# Shaping a minibinder for a bacterial PepSY domain-containing protein

Our target is a PepSY domain-containing protein from bacteria, or possibly one domain of it. The site runs along a helical stretch and ends at a neighbouring loop.

Here is the target: MFNRNKKLDKADLDELREKAKLIKQHIAIAQALDMQKNTWLVSLFSKYGLDGNKEWSFDLKTGEITEVNQKKGGEK

And here is our starting minibinder, 87 residues long: SEEELDRRFALARRNLKRQLKSQLEKFEEYIEELDLVGKTDPEKIRKAMEQVKEFKRQLKGVKRIKPLLEFIKFVLPIFFAIIAILQ

The binder's first helix spans the site, from target Arg17 to the loop around target Asn53, and its third helix lies alongside. All the structures and binding effects we discuss are computed, not measured. Each round compares a variant with the best design so far, which we call the template, and every substitution is in the binder.

## Round 1: L11F

We begin with L11F, which leaves predicted binding about the same. Binder Leu11 rests against target Asn53 and Lys54, with a backbone hydrogen bond to Asn53. Phenylalanine preserves all this and also reaches target Glu55, to no evident benefit, so leucine stays.

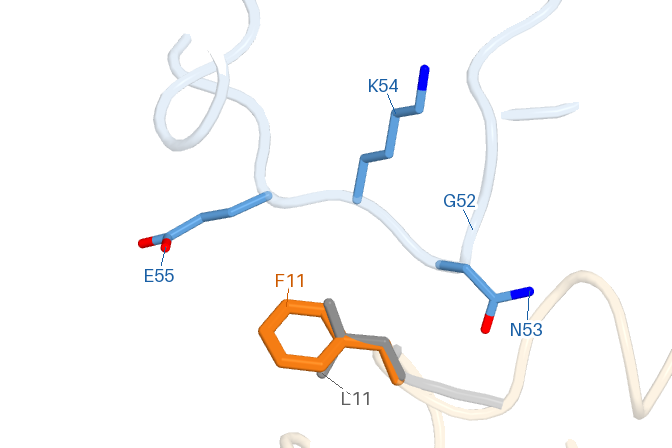
L11F beside target Asn53, Lys54 and Glu55, with the old side chain gray, the new one orange and the target's residues blue. Here and below, any dashes link polar atoms that lie close in one sampled model; some don't hold up in repeat predictions, and the text doesn't count them.

## Round 2: A10Y

A10Y also makes little predicted difference. Alanine and tyrosine both hydrogen-bond to target Asn53 through the backbone, which may be why the side chain matters so little. The template stands.

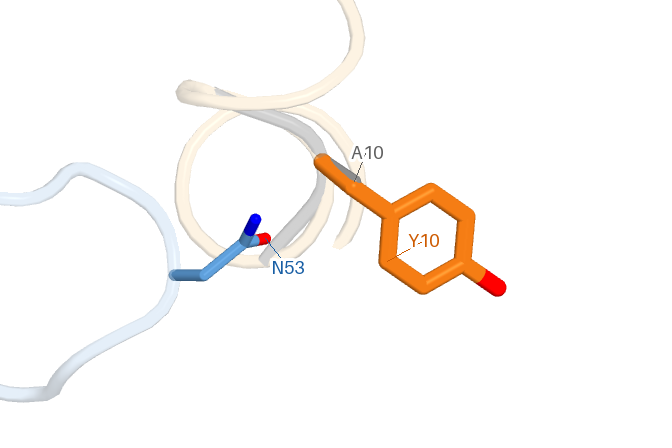
A10Y next to target Asn53.

## Round 3: R8L/F27Y/L36I

R8L/F27Y/L36I is a far poorer predicted binder. In the template, Arg8 pairs its backbone with target Gly52 and Asn53, Phe27 grazes target Ala28, and Leu36 leans on target Arg17. The variant cannot be placed reliably on the target, so we have no new contacts to interpret and cannot single out a culprit.

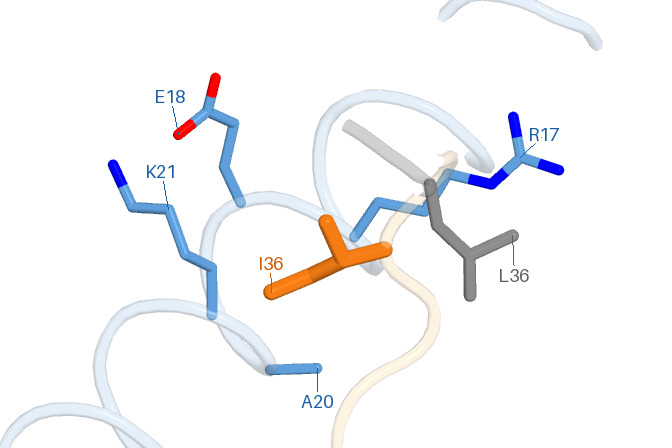
L36I near target Arg17 and Lys21, with the variant laid onto the template's pose.

## Round 4: N15Y

With N15Y, predicted binding holds level. Binder Asn15 only brushes target Glu55, whereas tyrosine lies against target Lys76. Meanwhile binder Leu16 trades target Met35 for Thr39, and binder Leu69 leaves target Val42. Gains and losses may cancel, and we keep asparagine.

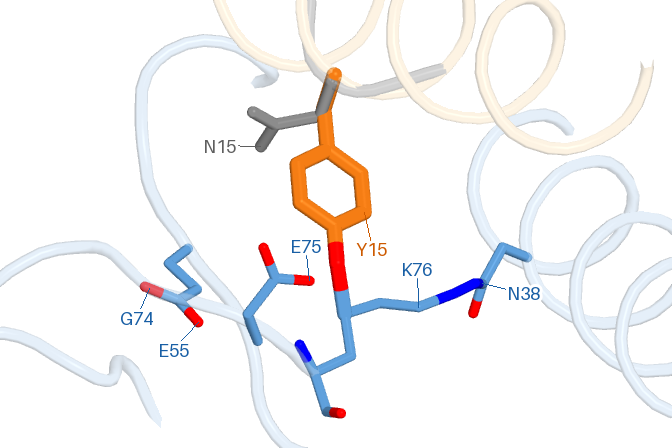
N15Y among target Asn38, Glu55 and Lys76.

## Round 5: Q19W/L76H/Q87T

Q19W/L76H/Q87T is predicted to impair binding severely. The template's Gln19 hydrogen-bonds to target Asp34 and Asn38, its Leu76 covers target Ala32, Met35 and Gln36, and its Gln87 meets target Gln25. No dependable complex emerges for the variant. Disturbing polar bonds and greasy packing together could be responsible, but we cannot separate the effects.

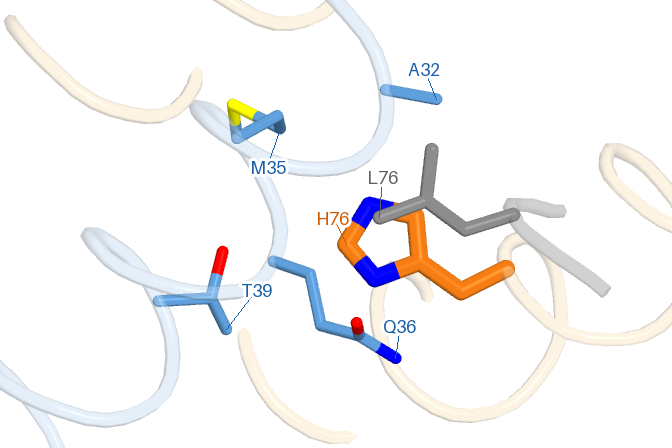
L76H with target Ala32, Met35, Gln36 and Thr39.

## Round 6: F27V

F27V is predicted to bind much more tightly, and it becomes the template. Notice that phenylalanine hardly reaches target Ala28, and valine makes no lasting contact at all. The changes lie elsewhere: binder Gln23 gains target Met35, while binder Ile83 gains target Ala28 and a backbone hydrogen bond to Gln25. Against that, binder Leu16 loses target Met35, and binder Tyr30 loses its hydrogen bond to target Gln25. Perhaps removing the bulky ring lets the helices settle better.

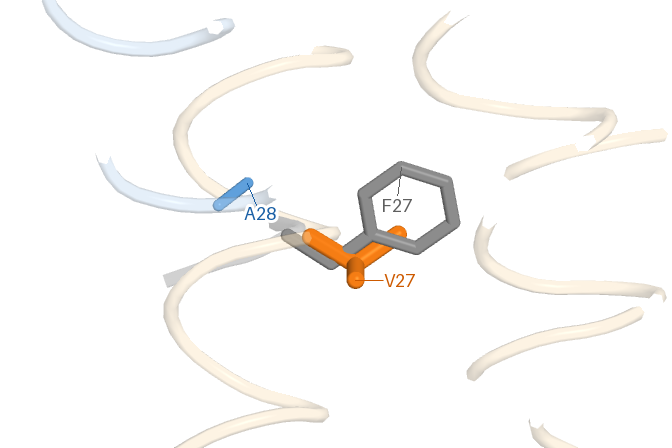
F27V opposite target Ala28.

## Round 7: Q23L

Q23L is predicted to improve binding, and we carry it forward. Glutamine hydrogen-bonds to the backbone of target Ala28 and Ala32. Leucine gives that up but stays against target Gln31, Ala32 and Met35. Nearby, binder Leu16 regains target Met35 and binder Lys26 picks up target Ile27. This largely nonpolar patch plausibly prefers leucine, since burying an amide means stripping away its water.

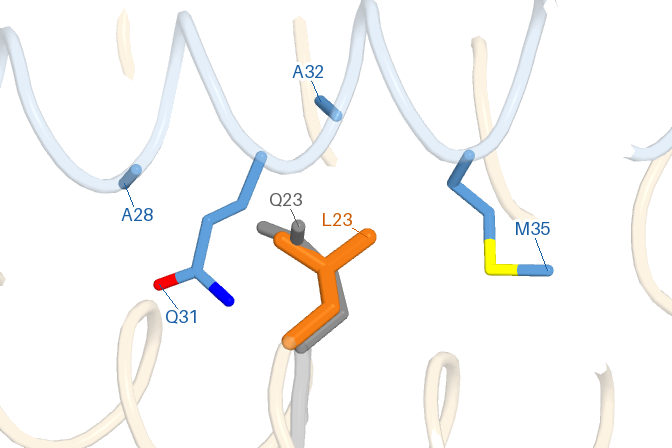
Q23L amid target Ala28, Gln31, Ala32 and Met35.

## Round 8: Q19W

Q19W on its own is less likely to bind, by the model. Tryptophan lies against target Met35 and Asn38, but glutamine's hydrogen bonds to target Asp34 and Asn38 disappear, and binder Leu69 parts from target Val42. Here the polar bonds seem to be worth more than added bulk.

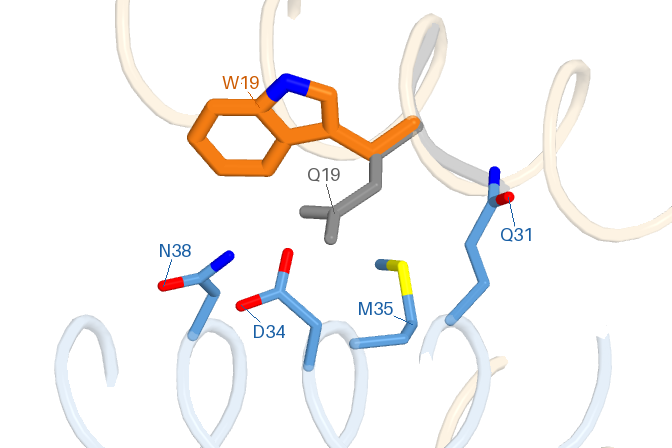
Q19W facing target Asp34, Met35 and Asn38.

## Round 9: L23Y/E29D/L36A

L23Y/E29D/L36A is predicted to diminish binding sharply. Tyrosine at binder position 23 gains target Ala28 but loses Met35. Aspartate at 29, like glutamate, only skims target Lys24, and alanine at 36 falls short of target Arg17. Either loss of packing could contribute, though neither is tested alone.

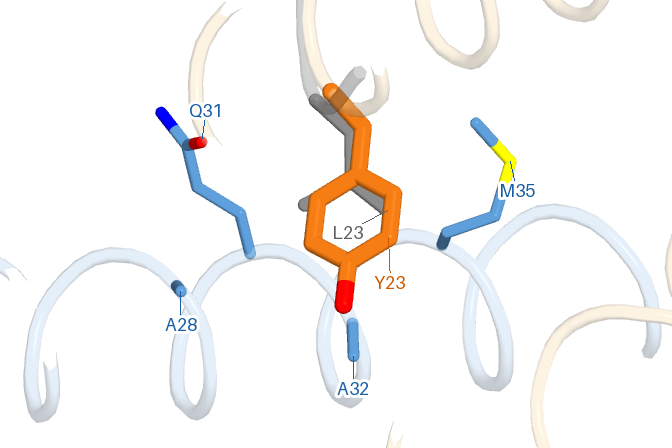
L23Y with target Ala28, Gln31, Ala32 and Met35.

## Round 10: F9H/L20F/L69E

F9H/L20F/L69E gives a much poorer predicted binder. Histidine at binder position 9 keeps target Phe45 and Gly52 but loses Val42, and phenylalanine at 20 stays on target Met35. Glutamate at 69 abandons target Val42 for Thr39 and Ser43. A charge in place of nonpolar packing is a reasonable suspect, but its companions may share the blame.

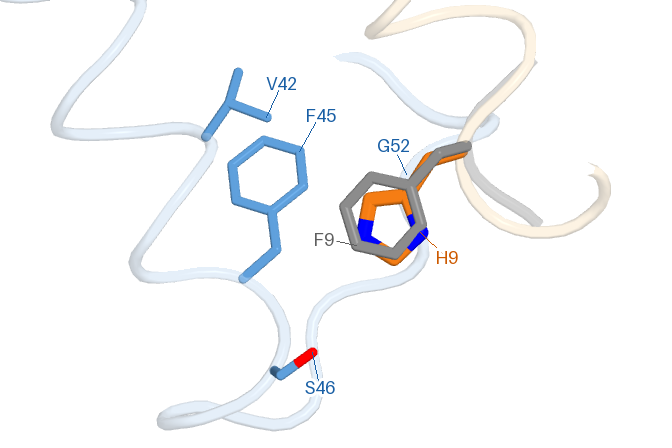
F9H near target Val42, Phe45 and Gly52.

## Round 11: I65W/I72Y/F80V

I65W/I72Y/F80V is predicted to bind far more weakly. Tryptophan at binder position 65 makes fuller contact with target Val42, and tyrosine at 72 retains target Met35 and Thr39. Valine at 80, however, loses phenylalanine's hold on target Ala32 and Leu33, and some contacts with the target loop vanish. Crowding, a gap, or both could explain this.

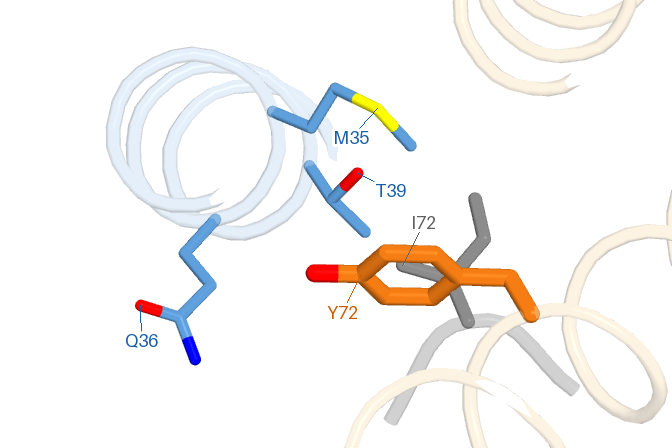
I72Y beside target Met35, Gln36 and Thr39.

## Round 12: F9N

F9N leaves predicted binding essentially unchanged. Binder Phe9 sits against target Val42, Phe45 and Gly52, while asparagine makes only glancing contact with target Phe45, Gly52 and Asn53. The ring appears dispensable, but without a gain the template stays.

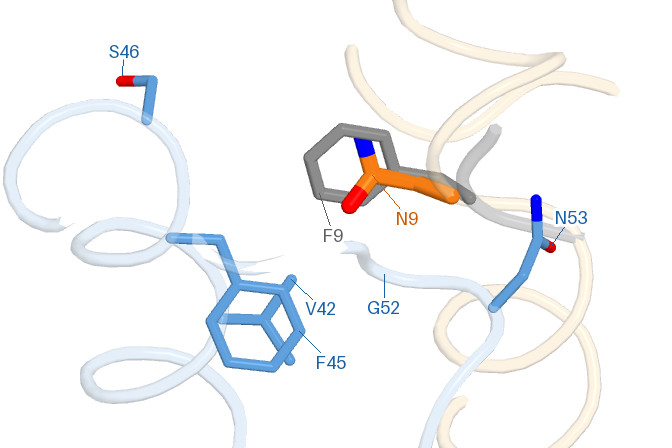
F9N among target Val42, Phe45, Gly52 and Asn53.

## Round 13: F80Y

F80Y is predicted to impair binding. Tyrosine stays on target Ala32 and hydrogen-bonds to target Gln36 and the Leu33 backbone, but loses phenylalanine's packing against that leucine. The new bonds may not repay the cost of burying a hydroxyl group.

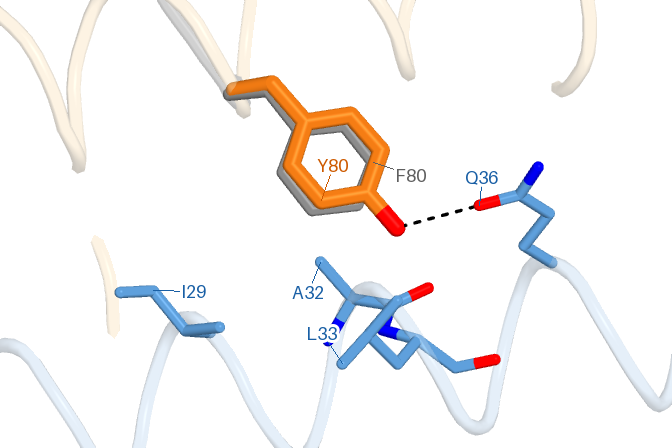
F80Y with target Ala32, Leu33 and Gln36.

## Round 14: E33A

By the model, E33A is about as likely to bind as the template, which we retain. Alanine still touches target Lys21 and Lys24, but loses target Ala20 and the salt bridge to Lys24. Binder Glu29 takes over that bridge, which may compensate.

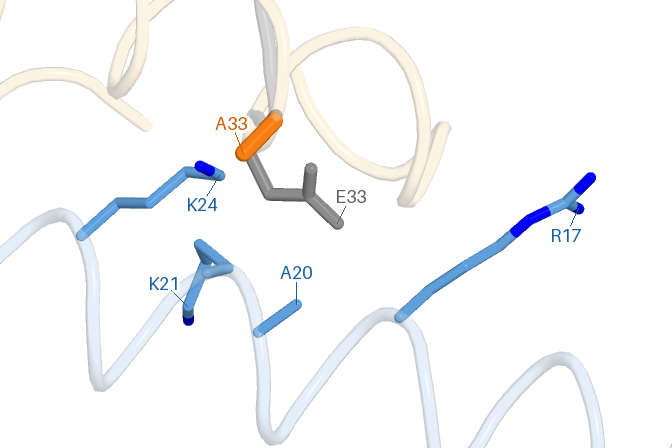
E33A facing target Ala20, Lys21 and Lys24.

## Round 15: L34V

L34V has no clear effect on predicted binding and is not adopted here. Both side chains rest on target Lys21, so a shorter nonpolar group appears sufficient.

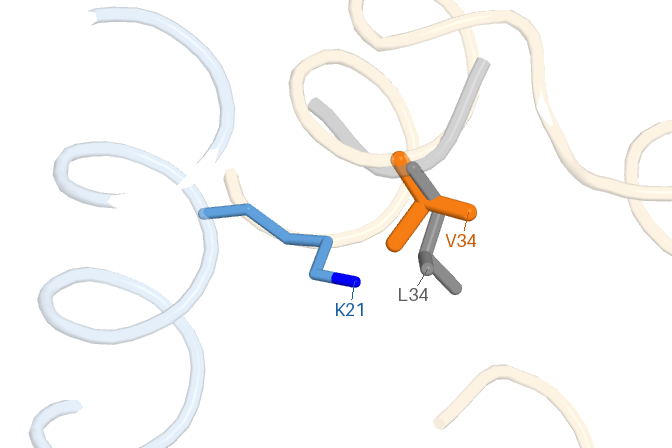
L34V against target Lys21.

## Round 16: L34K

L34K is far less likely to bind, by the model. Like leucine, the new lysine touches target Lys21, but it brings positive charge up against positive charge. Further along, binder Leu23 loses target Met35. Since valine is tolerated here, repulsion is the likeliest explanation.

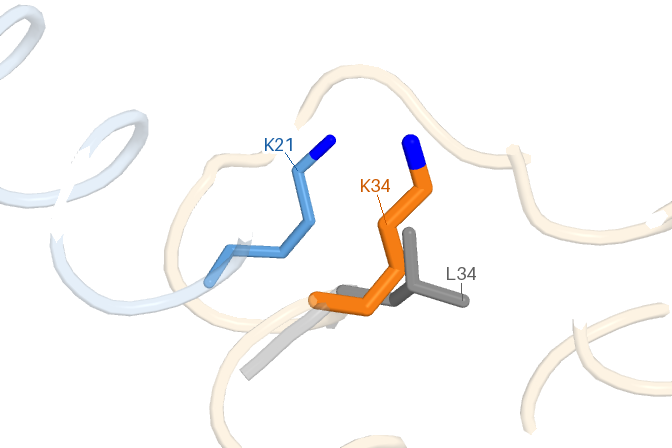
L34K beside target Lys21.

## Round 17: F9N/E33A/L34V

Together, F9N/E33A/L34V are predicted to boost binding, and all three enter the template. Remember that each is neutral alone. As before, binder Asn9 gives up the ring's packing, binder Ala33 lacks the salt bridge to target Lys24, and binder Val34 stays on target Lys21. These contacts do not explain the gain, which belongs to the combination.

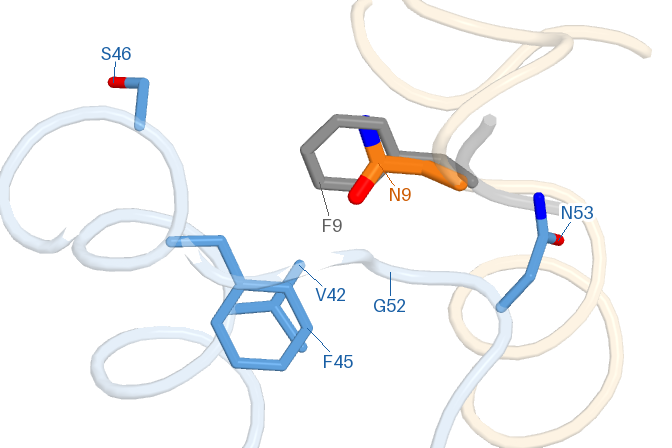
F9N with target Val42, Phe45, Gly52 and Asn53.

## Round 18: V27L

V27L is predicted to bind about equally well, so valine stays. In this template valine just grazes target Ala28. Leucine has no persistent contact, although binder Phe79 now reaches target Ala28 and Ala32. Either aliphatic side chain seems to avoid whatever the original ring costs.

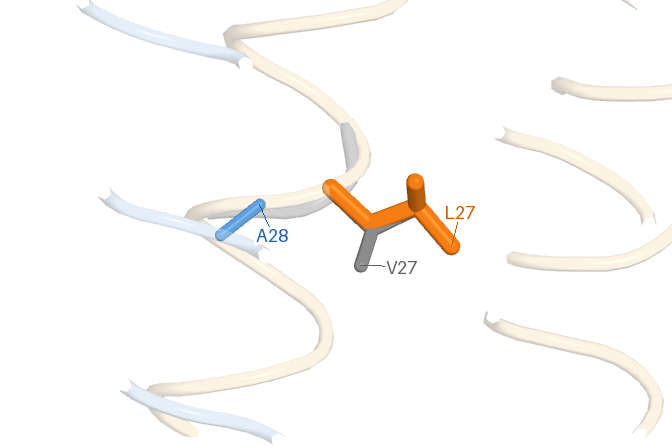
V27L opposite target Ala28.

## What this target wants from a binder

The best design overall comes from round 17 and carries F9N/Q23L/F27V/E33A/L34V. It is a far better predicted binder than the start, with a confidently modelled interface.

Here is its sequence: SEEELDRRNALARRNLKRQLKSLLEKVEEYIEAVDLVGKTDPEKIRKAMEQVKEFKRQLKGVKRIKPLLEFIKFVLPIFFAIIAILQ

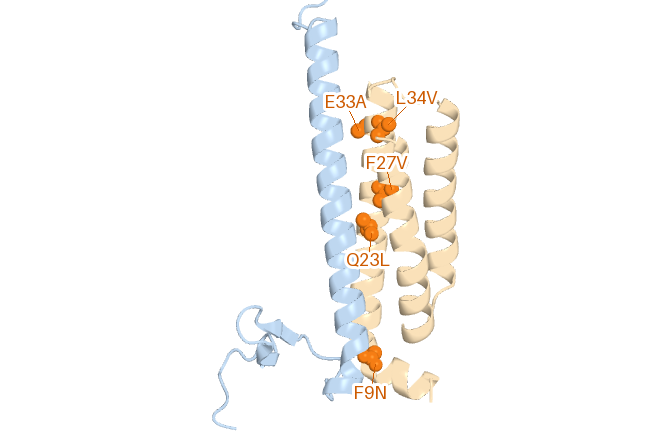
The whole final complex, with the target pale blue, the binder pale orange and the side chains that differ from the start as orange spheres.

So what should we take away? The predictions favor a nonpolar centre over target Ala32, Leu33, Met35 and Val42, supplied by binder Leu16, Leu20 and Leu23 from the first helix and Leu69, Ile72, Leu76 and Phe80 from the third. Single substitutions support leucine over glutamine at 23 and phenylalanine over tyrosine at 80; the case for the others rests on contacts and grouped changes. Beside this centre, they favor glutamine over tryptophan at binder position 19, where it hydrogen-bonds to target Asp34 and Asn38.

At binder position 27, the model prefers valine or leucine to phenylalanine, despite minimal contact. The target loop is held largely through backbone bonds, and binder positions 9 to 11 tolerate the single substitutions tried. Near target Lys21, small uncharged residues at binder positions 33 and 34 do well in combination with asparagine at 9.

The predictions argue against positive charge at binder position 34, bulky rings at 19 and 27, and polar groups at 23 and 80, even when those groups make hydrogen bonds.